# Side-chain changes in a minibinder against a DUF433 domain-containing protein

The binder covers an extended surface on a DUF433 domain-containing protein from Planctomycetia: two helices near the C-terminus, the loop that joins them, and a neighbouring patch from the N-terminal region. Leucine, methionine and proline side chains lie here among arginines and acidic residues. The binder, a 94-residue minibinder, meets this surface with its second and third helices and the loop between them. All structures and effects on binding described here come from computational prediction, and none from experiment.

Target sequence: MERPEALIERLPGCLHWSPDGEIRVVGHRIGLYHLIHYYNEGYNAEMLLCQFPTLHLVVIHKVLVFYLENREAVDAYIAEYRAELDHLRATGRHAPSLAEMRARLEAREQAVTVNADRV

Starting binder sequence: SKELKRSRRKMKKVEREYEKLVKKYPEDPKLKENLEVVKMGVEWLEENFPNEDEELDKPDRRSIRRMIYVFYEVYEESKDKYGDEFDFDEDFFN

Predicted structure:
């Protein structure tokens, strides 16, 4: 995603633009997208805490207040986030992690060793 | 696009640097492992983005940046022992 500069400048202290290109709760992998997605499905703050039990209720309320104060900008961010997810799933162009690449390499080396022994 | 061509060039540069290191230090199996990881990353780019002139959308740019970060992780593992051998610095990955 492109950096939403105007939105980023207004983030509360509990949210930040992460290096991998999305807005997340500081110290957590849970992001603005996930919290607002469930909120718009009818979850209140207590239900969000049950869904994401590592968060603090105060943080959830701060994120919801931020959303309600910045509805149009956050809705645009959510739409772009959703479109990116749909594109990545549709194209299969997701970049593997270093750990996944090493696991694949180990599997390739095992298969090559077995095939070479057959010759 | 300019972004795709630049990213492909960066990844190929890292591959060449690891090829040089493996040749110079054939006794270090970690360098061989890291070269194979870097080669797999180049394969990934060529399989998924074969047309260098393709214009990248936002999800594709994100995927490529994530792969560049994997190459940075590999470099960081080698940096303590071989950092002076690389013909680039850490800003190369920006």
């Amino acid at each position: 995603m492109e950096r939403p500069e105007a939105l980023i400048e207004r983030l509360p202290g509990c949210l930040h633009w992460s290096p991998d290109g999305e807005i997340r709760v500081v110290g957590h992998r849970i992001g603005l997208y996930h919290l607002i997605h469930y909120y718009n499905e009818g979850y209140n703050a207590e239900m969000l805490l049950c869904q994401f039990p590592t968060l603090h209720l105060v943080v959830i309320h701060k994120v919801l207040v931020f959303y309600l104060e910045n509805r149009e900008a956050v809705d645009a961010y959510i739409a772009e986030y959703r479109a990116e997810l749909d594109h990545l799933r549709a194209t299969g162009r997701h970049a593997p992690s270093l750990a996944e690449m090493r696991a694949r390499l180990e599997a390739r080396e095992q298969a090559v060793t077995v095939n070479a022994d057959r010759v | 696009s300019k972004e795709l061509k630049r990213s492909r060039r960066k990844m190929k540069k890292v591959e060449r640097e690891y090829e040089k290191l493996v040749k110079k230090y054939p006794e270090d199996p970690k360098l061989k492992e890291n070269l194979e990881v870097v080669k797999m990353g180049v394969e990934w780019l060529e399989e998924n983005f074969p047309n260098e002139d393709e214009e990248l959308d936002k999800p594709d740019r994100r995927s490529i940046r994530r792969m560049i970060y994997v190459f940075y992780e590999v470099y960081e593992e080698s940096k303590d022992k071989y950092g002076d051998e690389f013909d680039f610095d850490e800003d190369f990955f920006n």

Each mutant is made from and compared with the reference, the best design up to that point, which is initially the starting binder. All changes are in the binder.

Mutant 1. V37W+N48D is predicted to bind far more weakly. In the reference, binder V37 in helix 2 rests against target L98 and M101, while binder N48 lies against target R93 and hydrogen bonds to it through its own backbone. The mutant cannot be placed reliably on the target. Tryptophan may crowd a site that fits valine, but the two changes are not separated. Neither is kept.

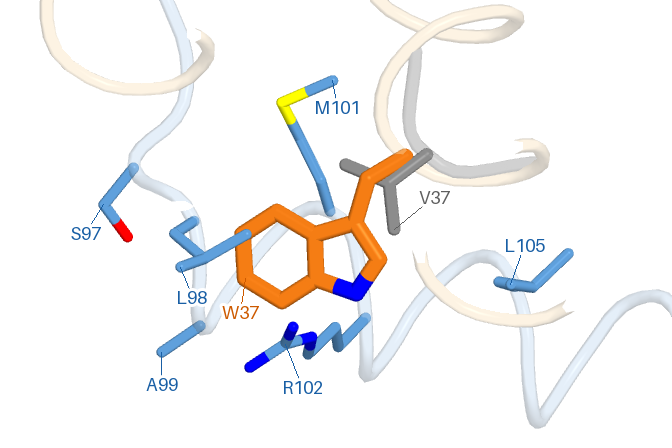
V37W laid onto the reference pose near target L98, M101 and L105, with the old side chain gray, the new one orange and target residues blue. Each close-up shows one of several predicted models, with close polar atoms joined by dashes; the discussion ignores those that don't recur across predictions.

Mutant 2. N48W+E54D leaves predicted binding about the same. The tryptophan, at the end of helix 2, lies against target G92 and R93 and hydrogen bonds to the G92 backbone. In the binder's loop, shortening E54 removes its salt bridge to target R93. The new contacts may offset the lost one. The reference stays.

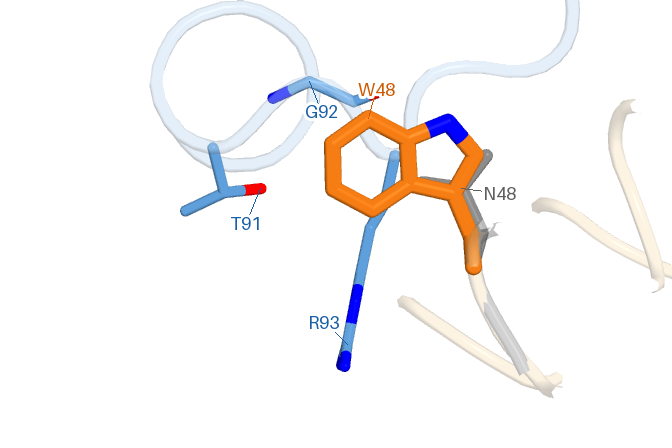
N48W beside target T91, G92 and R93.

Mutant 3. M40W+P59H+R62Y gives a predicted loss. Binder M40 normally nestles among target M101, R104 and L105. In helix 3, binder P59 meets target H87 and L88, and binder R62 forms salt bridges with target E22 and E84. No dependable pose emerges, so added bulk and lost charge are both possible causes. The changes are dropped.

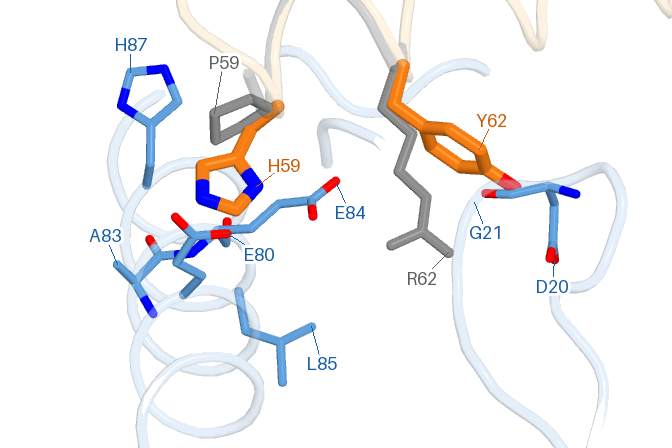
R62Y and P59H laid onto the reference pose near target D20, G21, E84 and H87.

Mutant 4. P29A+R65K+V70N is predicted to bind more tightly. Binder V70 in helix 3 simply rests on target S97 and L98, whereas asparagine hydrogen bonds to the backbone of target P96 and L98 and also contacts L98 and M101. Binder positions 29 and 65 make no consistent contact before or after. A small amide satisfying exposed backbone groups is a plausible explanation, although V70N is not tested alone. This mutant becomes the reference.

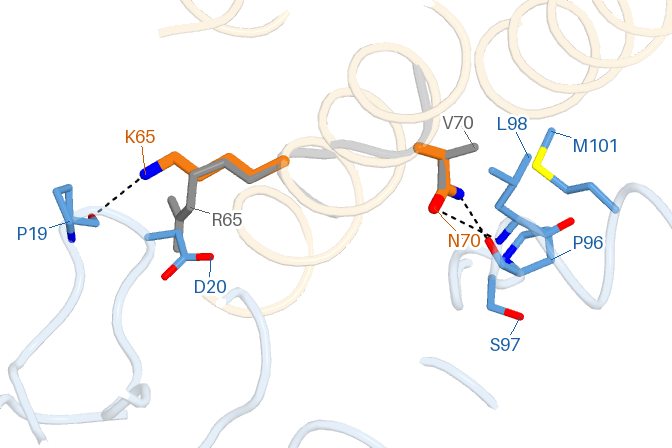
V70N and R65K with target D20, P96, L98 and M101.

Mutant 5. E73D makes no appreciable difference to predicted binding. In the new reference, binder E73 in helix 3 forms a salt bridge with target R29 and leans on target L98. Aspartate keeps only the salt bridge, so it supplies no new charge pair. The change is not adopted.

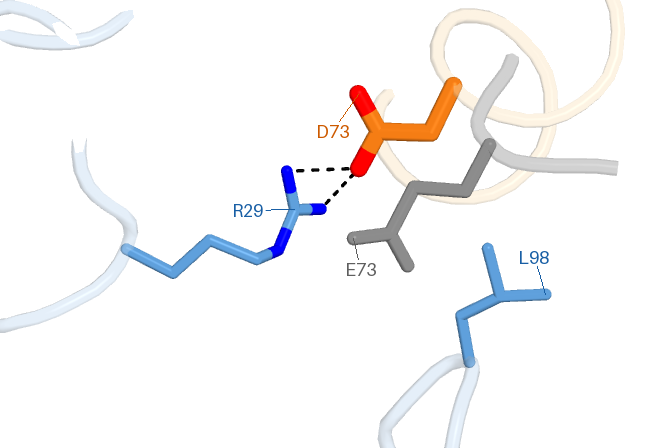
E73D with target R29 and L98.

Mutant 6. With E77Q, predicted binding is essentially unchanged. The salt bridge from this helix 3 position to target R102 becomes a hydrogen bond, and binder V37 gains contact with the same arginine. A neutral polar partner appears to serve about as well as an acid. The reference is retained.

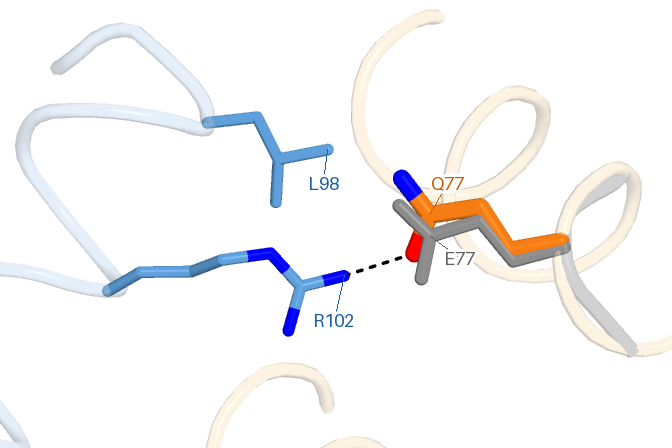
E77Q near target L98 and R102.

Mutant 7. N34F+V37K+F49L brings a large predicted loss. In the reference, binder N34 hydrogen bonds to target R102, binder V37 touches target M101, and F49 in the binder's loop lies against target R93. The mutant has no convincing bound arrangement. A long, charged lysine probably suits the nonpolar site poorly, though either other change could contribute. All three are discarded.

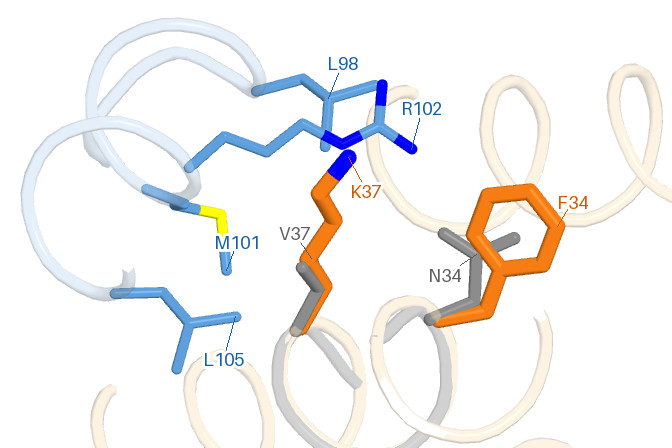
V37K and N34F laid onto the reference pose near target L98, M101, R102 and L105.

Mutant 8. E33N+E73G is predicted to bind about as tightly as the reference. Binder position 33 in helix 2 trades a salt bridge with target R102 for a hydrogen bond. Binder G73 loses the bridge to target R29 and only grazes target L98. Neither charge pair seems essential in this background, and the reference stands.

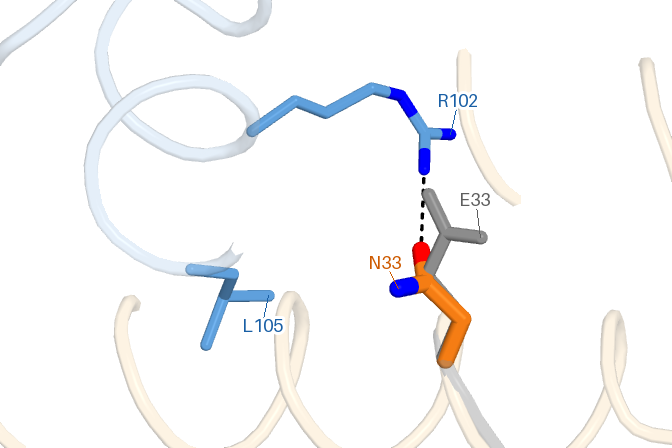
E33N beside target R102 and L105.

Mutant 9. G41D is predicted to bind more weakly. Binder G41 in helix 2 just reaches target M101, and with aspartate there the complex is no longer modelled with confidence. Glycine likely leaves room for the methionine, whereas aspartate would push a charge against it. Glycine is kept.

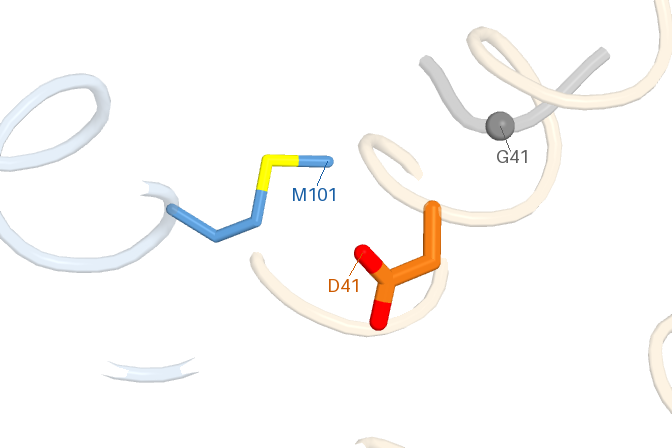
G41D next to target M101.

Mutant 10. E36R is neutral for predicted binding. Both side chains reach from helix 2 to lie along target L105, and arginine adds a salt bridge to target E109. Such pairs often contribute little when exposed to water, which may be the case here. The change is not carried forward.

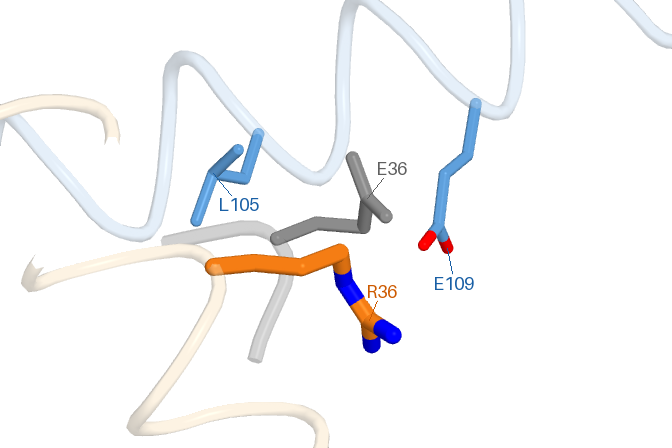
E36R with target L105 and E109.

Mutant 11. For N48Q+K58Q+M67K, the predicted loss is large. Beforehand, binder N48 contacts target R93, binder K58 touches target M1, and binder M67 in helix 3 sits against target A95, P96 and M101. No reliable pose remains. Placing lysine in that nonpolar cluster is a likely cost, but its share cannot be isolated. The reference stays.

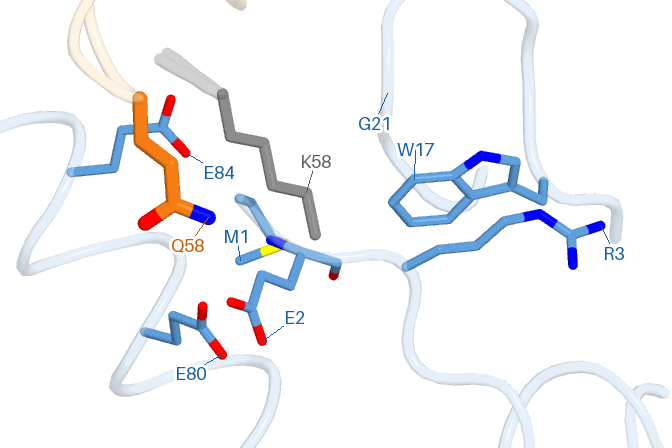
K58Q near target M1, E2, E80 and E84.

Mutant 12. M67F produces a predicted loss. Phenylalanine preserves the nonpolar character of the side chain facing target A95, P96 and M101, yet the binder's placement becomes uncertain. This suggests that shape also matters, with flexible methionine fitting where a rigid ring does not. Methionine is retained.

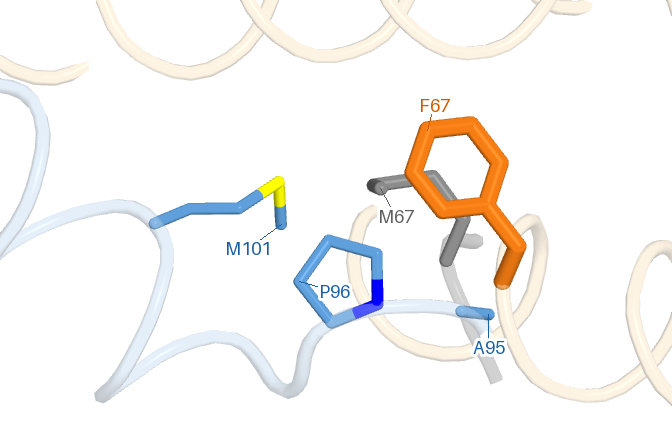
M67F with target A95, P96 and M101.

Mutant 13. D60S+Y69F produces a predicted gain. Both positions lie in helix 3. Serine gives up a salt bridge to target R93 and only brushes that residue and target L88, while phenylalanine settles against target R29, which tyrosine scarcely reached. Binder W44 moves its hydrogen bond from the backbone of target H94 to that of G92 and gains contact with target R93. Binder N48 also bonds to the target G92 backbone. Either the ring contact or this rearranged grip could account for the gain. Both changes enter the reference.

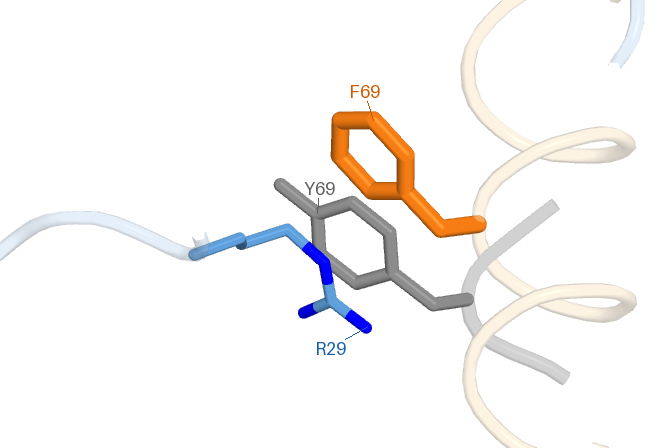
Y69F beside target R29.

Mutant 14. N34E+R61M+R62K is predicted to bind more weakly. Binder position 34 upgrades its hydrogen bond with target R102 to a salt bridge, and binder position 61 loses a glancing contact with target P19. Binder K62 still engages target E84 and the G21 backbone, but lacks arginine's backbone hydrogen bond to target D20 and salt bridge to target E22. The thinner network may outweigh the new charge pair. None of the changes is kept.

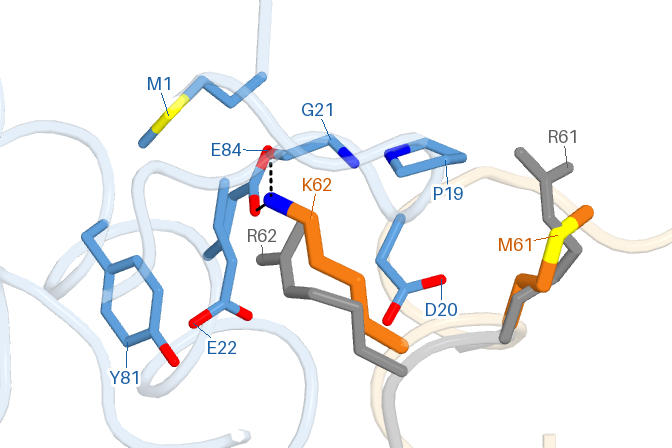
R62K and R61M with target P19, D20, G21, E22 and E84.

Mutant 15. A large predicted loss follows from K30E+R66L+E77K. Binder K30 had a like charge close to target R102, and binder E77 a salt bridge to it, but neither replacement makes a lasting contact. Binder position 66 moves from target A95 to L85, and the binder as a whole shifts, losing both hydrogen bonds to target G92. The shift may underlie the loss, though which change drives it is unclear. The reference stands.

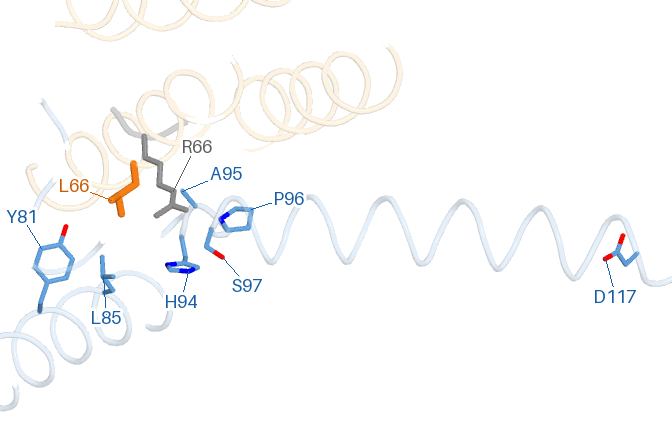
R66L near target Y81, L85, H94 and A95.

Mutant 16. E54M is predicted to bind far more weakly. The binder's loop loses its salt bridge to target R93, which methionine hardly reaches, and binder W44 lets go of target G92 and R93. Mutant 2 tolerated losing this bridge, but it had aspartates at binder positions 54 and 60 and a tryptophan at 48. Here neither acid remains, suggesting that target R93 needs some negative charge nearby. Glutamate is kept.

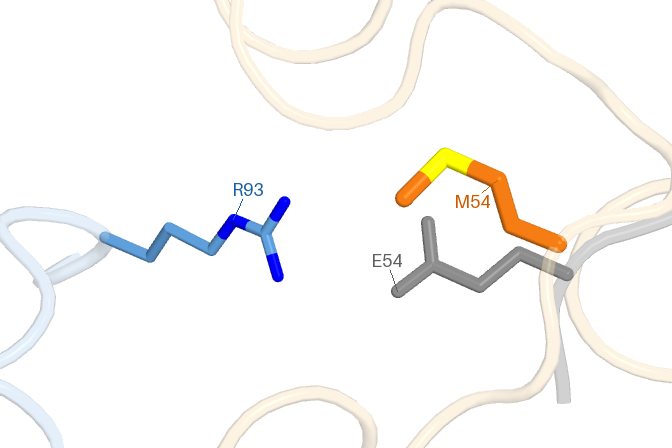
E54M beside target R93.

Mutant 17. R61F+R62K results in a predicted loss. Binder F61 finds no steady partner, and binder K62 again holds target G21 and E84 while missing D20 and E22. The parallel with mutant 14 suggests that arginine's broad guanidinium group links more partners than lysine can, although position 61 changes in both mutants. The pair is dropped.

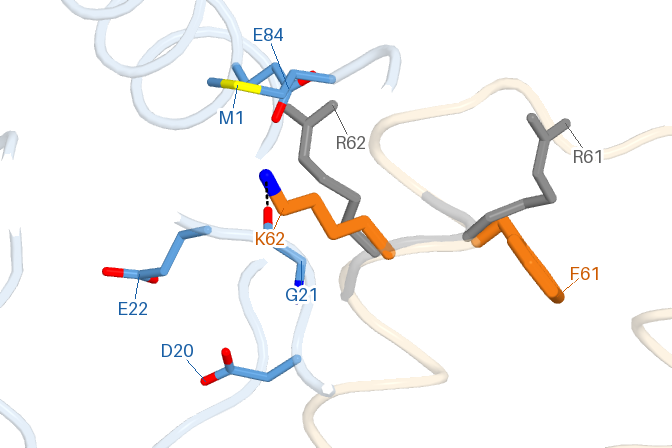
R62K and R61F with target D20, G21, E22 and E84.

Mutant 18. E77G leaves predicted binding much as it was. Glycine removes the salt bridge to target R102 and makes no contact in its place. Together with mutant 6, this implies that the bridge is dispensable and that its removal alone does not explain mutant 15. The reference is unchanged.

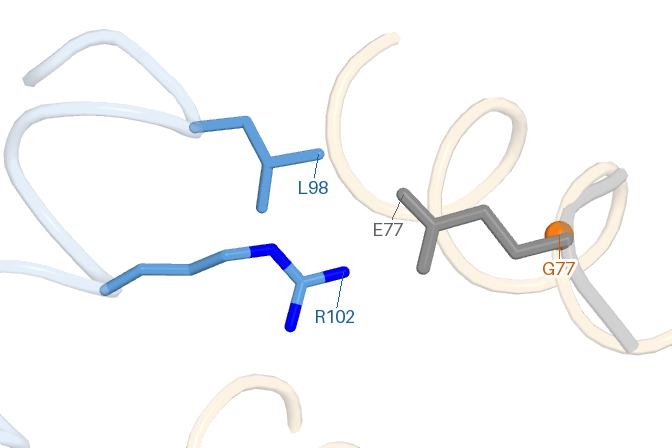
E77G near target L98 and R102.

Mutant 19. E73D is predicted to bind far more tightly. In the current reference, binder E73 rests on target L98 without a salt bridge, and the shorter aspartate forms one with target R29. Binder R66 also takes over the bridge to target E22 from binder R62, which gains contact with target Y81. The same change was neutral in mutant 5, perhaps because the bridge to target R29 already existed and binder F69 was not yet present. Since mutant 8 lost that bridge without evident cost, the contacts do not fully explain the size of the gain. This mutant becomes the reference.

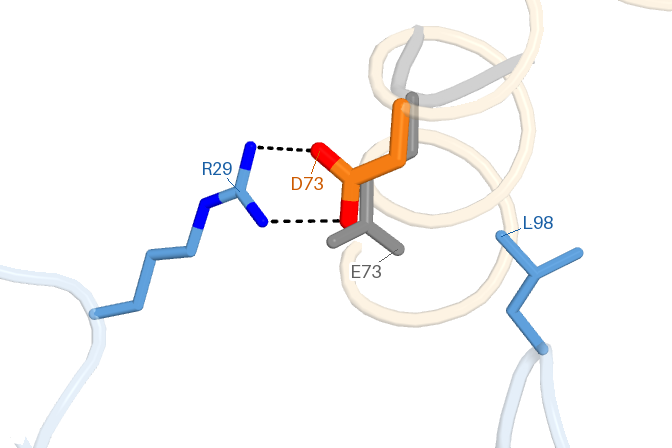
E73D with target R29 and L98.

The best design overall is mutant 19, which carries P29A+D60S+R65K+Y69F+V70N+E73D. It is predicted to bind far more tightly than the starting binder, and its interface is modelled with confidence.

Final binder sequence: SKELKRSRRKMKKVEREYEKLVKKYPEDAKLKENLEVVKMGVEWLEENFPNEDEELDKPSRRSIKRMIFNFYDVYEESKDKYGDEFDFDEDFFN

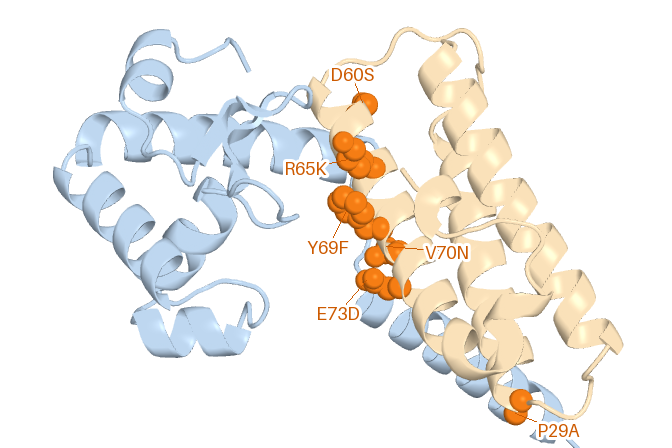
The final complex, with the target pale blue, the binder pale orange and the side chains that differ from the start as orange spheres.

Against this target, the predictions favor a closely fitted nonpolar centre. Binder V37, M40, M67 and V74 cover target A95, P96, L98, M101 and L105, with binder G41 apparently leaving room beside them. Every mutant placing a charge or an aromatic ring at binder position 37, 40, 41 or 67 shows a predicted loss, although only G41D and M67F are tested alone.

Around that centre, the predictions favor side chains that hydrogen bond to the target's backbone: binder W44, N48, S63 and N70 together follow it from target G92 to L98. They also favor an acid at binder position 54 for target R93, arginine at binder position 62 for the acidic patch around target D20, E22 and E84, and binder F69 together with D73 against target R29.

Binder positions 33, 36 and 77 are more tolerant, and adding or removing their salt bridges does little by itself to predicted binding. The changes to avoid appear to be those that crowd or charge the nonpolar centre, leave target R93 without a nearby acid, or thin the network around binder R62.